# Mutating a minibinder against an Aeromonas CBS domain-containing protein

Target sequence: MRVAEMMSPAPIAVGVEDPLSQLSELLQSVTFHHFPVLAGGELVGVIKDTDIYRAMVLQGDTGAPLIASQIMTSHPITVGARMSVQSAANLMLSEGVSCLPVLDNAELIGIVTWKDMLKACVESDCFQG

Starting minibinder: LIEEDERMRRGIPRRVKRLLKARKAGDPKAREMAEGTLEYIDLHHRMERKFIKQLVDMINEKNGLPPPNQ

Folding the sequences together gives this model.
């Protein structure tokens, strides 16, 4: 099984200048926990729900709002659409990440998470299509 | 694993909401609440790493061949 077959396609992305308040509102309207960050259509980072909550705790009631570029993990580890589930899972563990943006011809086409992989392994054989 | 992770995650926004309310009210315990919330987020991160390792072990076991052919 390849990551493109089990990933979350067409993810909701955020912009590098999107404010923390907008990010926190987005969390209330969705059920997923990660957001790619785009600059001019290019993937530049990833934000997890816990990154947003941590920023809210650390910022407090300060006057200067944080924006996505200040919260995100820059230069995210990415994978190609044809990478195997096994290779992607090992990469998550070795790189210390819980999700991997999926690129095809430099285009962001989805995000694969450890939960996506677990669901696929429980509901079907990971290696048979 | 997924249900356990989601249960822990739901505790985070609950704690953040309480913290923000305490800050608006000027509650002197807000600083302690913020520290506790950060510790809880860190705990969730550590548990998530354990879940990922369990997933990787499971995938490798299904793909890993026992050594019958040497």

The site on this Aeromonas CBS domain-containing protein is mostly helical. The binder's first helix lies against target Tyr53, Met56 and Val57 and forms salt bridges with Asp49 and Lys115. Its second helix runs from target Arg54 past Trp114 and Leu93 to Gln86.

All structures and binding changes here are computed, not measured. Each design mutates the binder and is compared with the baseline, the best design so far.

## Glu48 to Asp, Asn63 to Leu

What happens when Glu48 becomes Asp and Asn63 becomes Leu?

Prediction: The pair is predicted to be neutral, so the baseline stays. In the second helix, the shorter Asp48 loses a salt bridge to target Lys48 and a hydrogen bond to Trp114. Leu63 touches target Gln86 without Asn's hydrogen bond. Either these bonds matter little or the mutations offset each other.

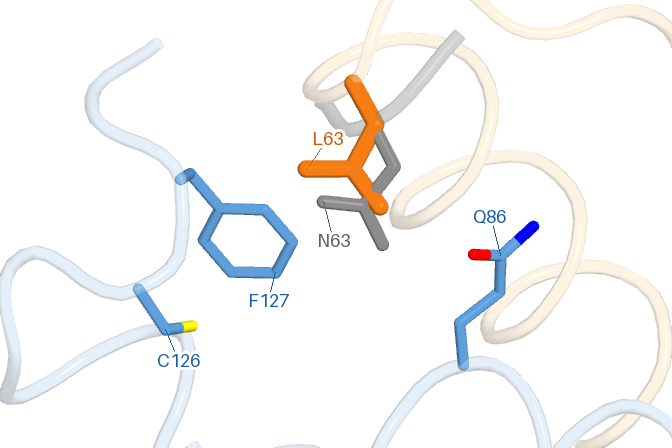
Asn63 to Leu near target Gln86, Cys126 and Phe127, with the old side chain gray, the new one orange and target residues blue. Here and below, any dashes link polar atoms that lie close in one sampled model; a bond that most other predictions lack is treated as absent in the text.

## Arg9 to Glu, Asn63 to Met

How does Arg9 to Glu fare alongside Asn63 to Met?

Prediction: Predicted affinity is about the same, and neither is kept. Arg9, in the first helix, pairs with target Asp49 but sits near the positive Lys115. Glu reverses both relationships, plausibly an even trade. Met63 touches target Gln86 but gives up the hydrogen bond.

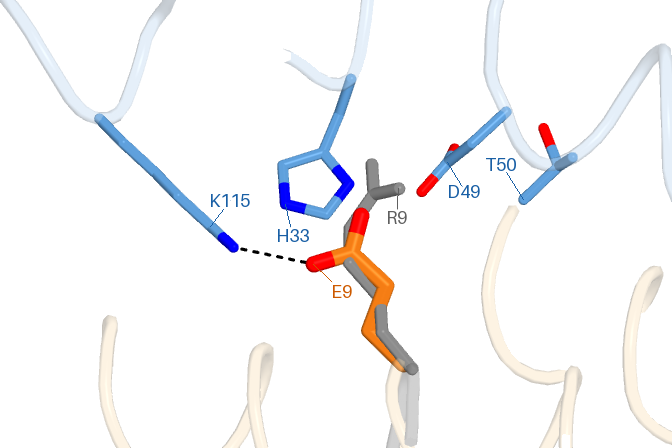
Arg9 to Glu beside target His33, Asp49 and Lys115.

## Gln54 to Glu

Does changing Gln54 to Glu matter?

Prediction: It is expected to make no real difference and is dropped. Neither side chain at this second-helix position makes lasting contact with the target, so the new charge has no evident partner.

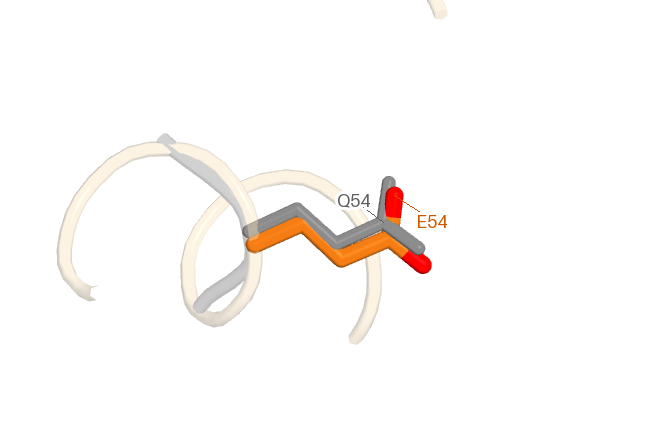
Gln54 to Glu, with no target residue close enough to draw.

## Val16 to Pro, Arg49 to Phe

What follows from Val16 to Pro with Arg49 to Phe?

Prediction: The design underperforms severely in silico and is discarded. Val16 had rested against target Tyr53 and Met56, while Arg49 hydrogen-bonded to the backbone of target Leu93 and Val97. The mutant cannot be placed reliably, so its contacts are unknown. Proline may disrupt the first helix, and Phe cannot make those bonds, but the blame cannot be divided.

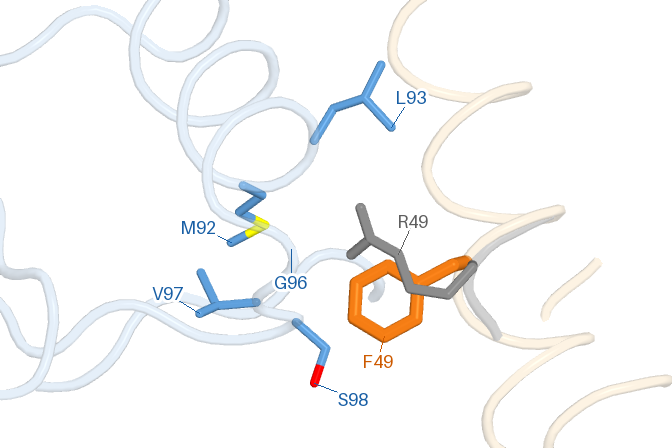
Arg49 to Phe near target Leu93, Gly96 and Val97.

## His45 to Glu, Gln54 to Ala

What if His45 becomes Glu and Gln54 becomes Ala?

Prediction: The design is predicted to bind more tightly and becomes the baseline. His45, in the second helix, had no persistent partner. Glu45 forms a salt bridge with target Arg54 and a hydrogen bond with Thr50, which may outweigh its closeness to the negative Asp51 and the loss of binder Arg49's bonds to the target backbone. Ala54 stays clear of the target, so Glu45 is the likelier contributor, though it is not tested alone.

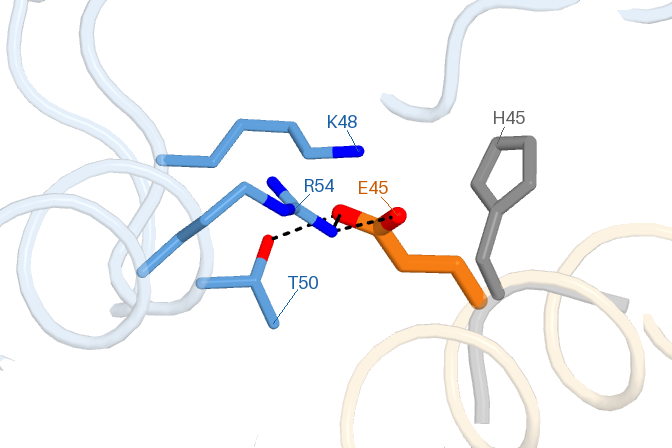
His45 to Glu near target Lys48, Thr50 and Arg54.

## Leu55 to Asn

What does Leu55 to Asn do?

Prediction: The mutation is predicted to be neutral and is not adopted. Leu55 nestles among target Trp114, Met117 and Leu118. Asn keeps the Leu118 contact and hydrogen-bonds to the Trp114 backbone, perhaps compensating for lost nonpolar packing.

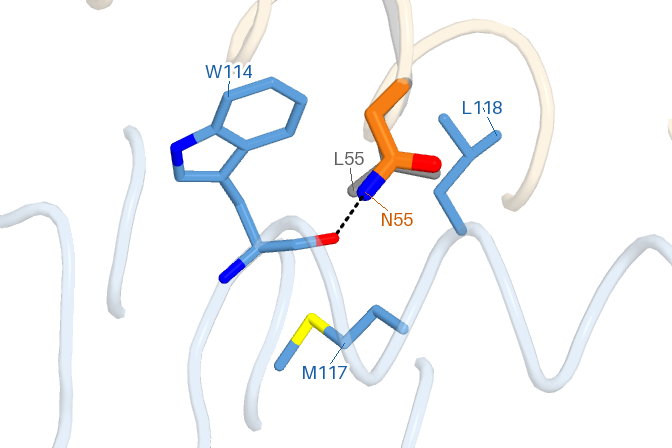
Leu55 to Asn beside target Trp114, Met117 and Leu118.

## Ile41 to Leu, Ile59 to Leu

How does the binder respond to Leu in place of both Ile41 and Ile59?

Prediction: Predicted affinity is lower, and both isoleucines stay. Leu41 keeps the same target neighbours, Thr50, Tyr53 and Arg54, but Leu59 shifts from target Gln86 and Phe127 to Val85. Binder Glu45 also loses its hold on Thr50. Side-chain branching may matter at either position.

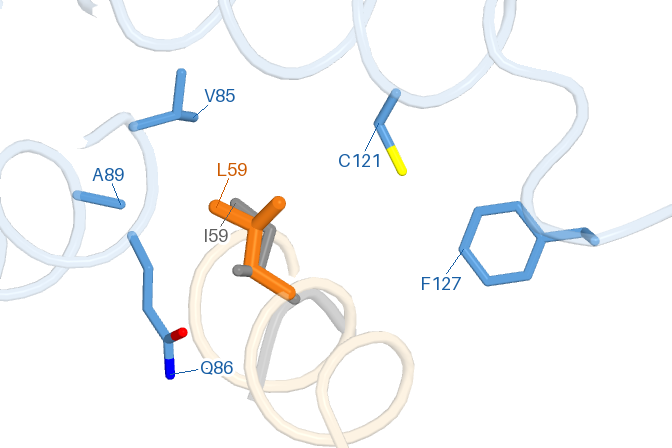
Ile59 to Leu near target Val85, Gln86 and Phe127.

## Pro13 to Ala

What is the effect of Pro13 to Ala?

Prediction: It is expected neither to help nor to hurt, leaving the baseline in place. Both residues touch target Tyr53 from the first helix, suggesting that proline's ring is dispensable here.

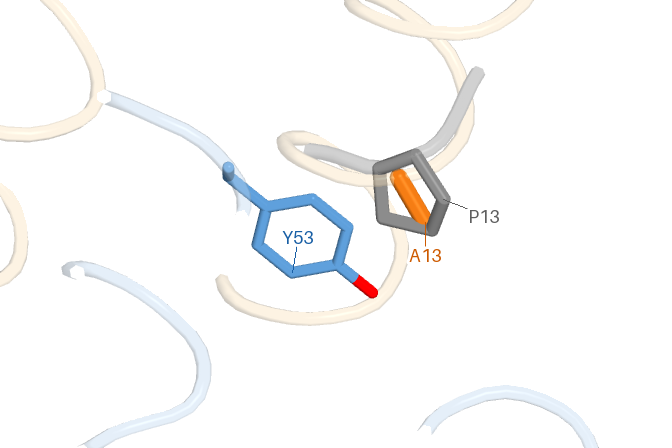
Pro13 to Ala beside target Tyr53.

## Arg23 to Gln, Glu48 to Lys

How do Arg23 to Gln and Glu48 to Lys perform together?

Prediction: They are predicted to be deleterious and are rejected. Gln23 loses Arg's hydrogen bond to the target Val57 backbone and only grazes Gly60 and Asp61. Lys48 still touches target Trp114 but loses the hydrogen bond, and it brings positive charge toward the target's own Lys48. Either mutation could be responsible.

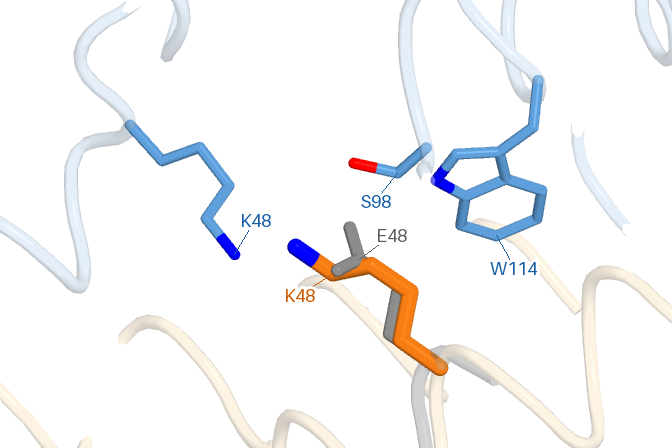
Glu48 to Lys near target Lys48, Ser98 and Trp114.

## Glu48 to Tyr

What about Glu48 to Tyr alone?

Prediction: This design is predicted to bind far more weakly, so Glu48 stays. Tyr still meets target Ser98 and Trp114, but the hydrogen bond to Trp114 disappears. The Asp design loses that bond without an overall penalty, so added bulk or lost negative charge is a likelier explanation.

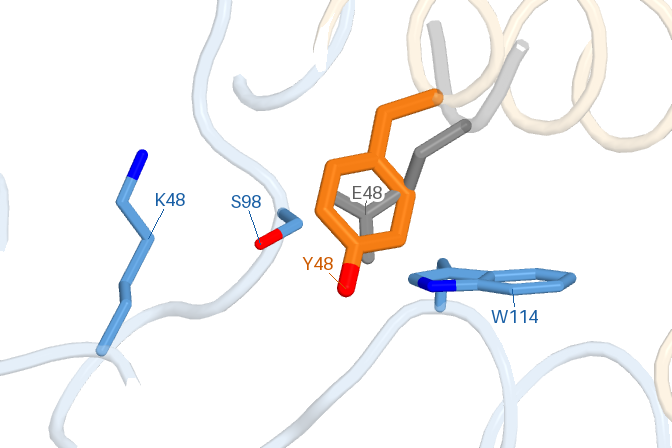
Glu48 to Tyr near target Lys48, Ser98 and Trp114.

## Lys21 to Glu

Does Lys21 to Glu change anything?

Prediction: Predicted affinity holds level, and the baseline stands. This first-helix position does not engage the target with either charge.

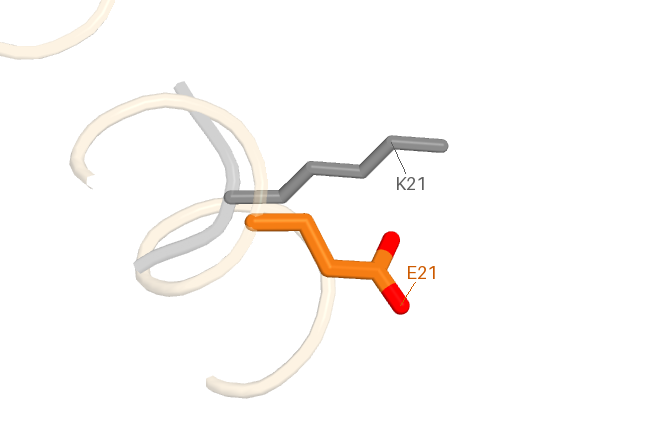
Lys21 to Glu, with no target residue near enough to show.

## Arg9 to His, Asn63 to Asp

What comes of pairing Arg9 to His with Asn63 to Asp?

Prediction: The pair is expected to hurt and is set aside. His9 replaces the salt bridge to target Asp49 with a hydrogen bond. Asp63 touches target Gln86 and Phe127 but loses Asn's bond to the Cys126 backbone. Since the Glu9 design tolerates losing the Asp49 bridge, a charge beside Phe127 may be the problem, though neither mutation is isolated.

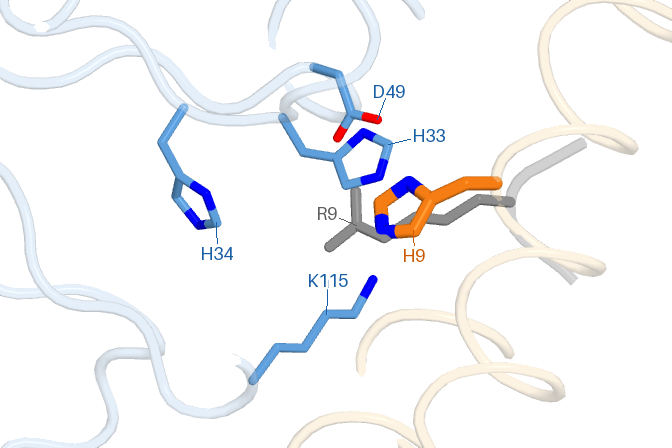
Arg9 to His near target His33, Asp49 and Lys115.

## Pro13 to Asn, Leu20 to Phe

What happens with Pro13 to Asn and Leu20 to Phe?

Prediction: The design performs like the baseline in silico and is not retained. Asn13 keeps contact with target Tyr53 and hydrogen-bonds to Gln28, while Phe20 reaches target Met56 more fully than Leu. The contacts do not explain why no gain follows.

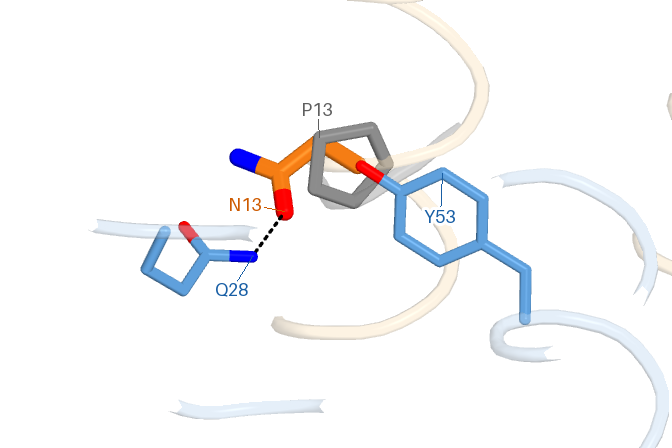
Pro13 to Asn near target Gln28 and Tyr53.

## Arg23 to Lys, Pro68 to Gly

How does Arg23 to Lys fare with Pro68 to Gly?

Prediction: The combination is predicted to be neutral, and neither carries forward. Lys23, also long and positive, preserves the hydrogen bond to the target Val57 backbone. Gly68, in the binder's tail, merely brushes target Asn90 and Leu93.

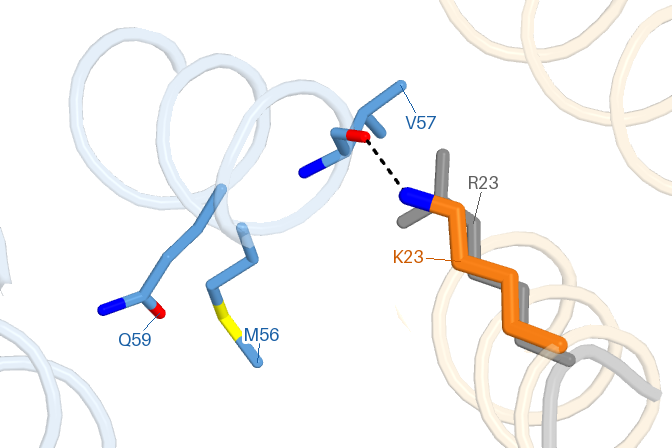
Arg23 to Lys near target Met56, Val57 and Gln59.

## His44 to Phe

What does His44 to Phe do?

Prediction: The mutation is predicted to be beneficial and joins the baseline. His44, in the second helix, hardly reaches target Thr50, whereas Phe settles against it. The larger, less polar ring probably covers the threonine's methyl group better.

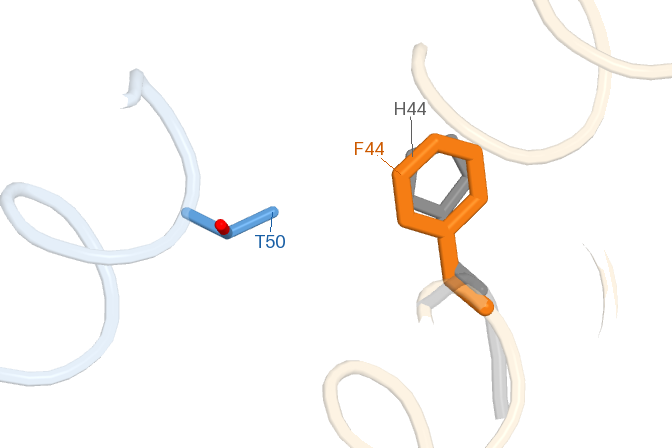
His44 to Phe beside target Thr50.

## Asn63 to Leu, Pro68 to Val

What if Asn63 becomes Leu and Pro68 becomes Val?

Prediction: The design outperforms the baseline in silico and replaces it. Leu63 trades a hydrogen bond to the target Cys126 backbone for contact with Phe127, still touching Gln86. Val68 reaches target Leu93, where Pro had no lasting contact. Both add nonpolar packing, but neither is tested alone, and Leu63 earlier gives no net gain alongside Asp48.

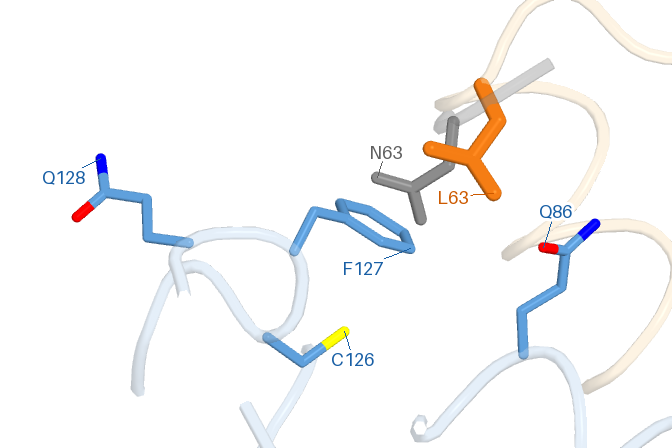
Asn63 to Leu near target Gln86, Cys126 and Phe127.

## The resulting design

The best design overall carries His44 to Phe, His45 to Glu, Gln54 to Ala, Asn63 to Leu and Pro68 to Val. It is predicted to bind far more tightly than the start, with a confidently modelled interface.

Final sequence: LIEEDERMRRGIPRRVKRLLKARKAGDPKAREMAEGTLEYIDLFERMERKFIKALVDMINEKLGLPPVNQ

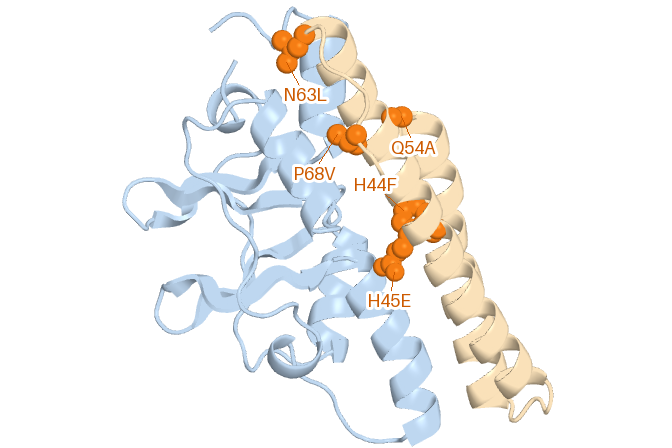
The final complex, with the target pale blue, the binder pale orange and side chains that differ from the start as orange spheres.

## What this target wants from a binder

The predictions favor nonpolar side chains along both helices: binder Val16 and Ile41 against target Tyr53, Ile52 and Phe51 against Trp114, and Ile59 against Phe127. Phe44 over target Thr50 is the one gain traced to a single mutation. Leu63 and Val68 are favored as a pair.

Among polar positions, the predictions favor Glu45 toward target Arg54 (tested with Ala54), a small acidic residue such as Glu or Asp at binder 48, and Arg or Lys at 23 reaching the target Val57 backbone. Binder positions 13, 21, 54 and 55 tolerate the substitutions tried.

Above all, the predictions argue against Tyr48 and against Pro16 combined with Phe49. They also disfavor the binder pairs Leu41 with Leu59, Gln23 with Lys48, and His9 with Asp63.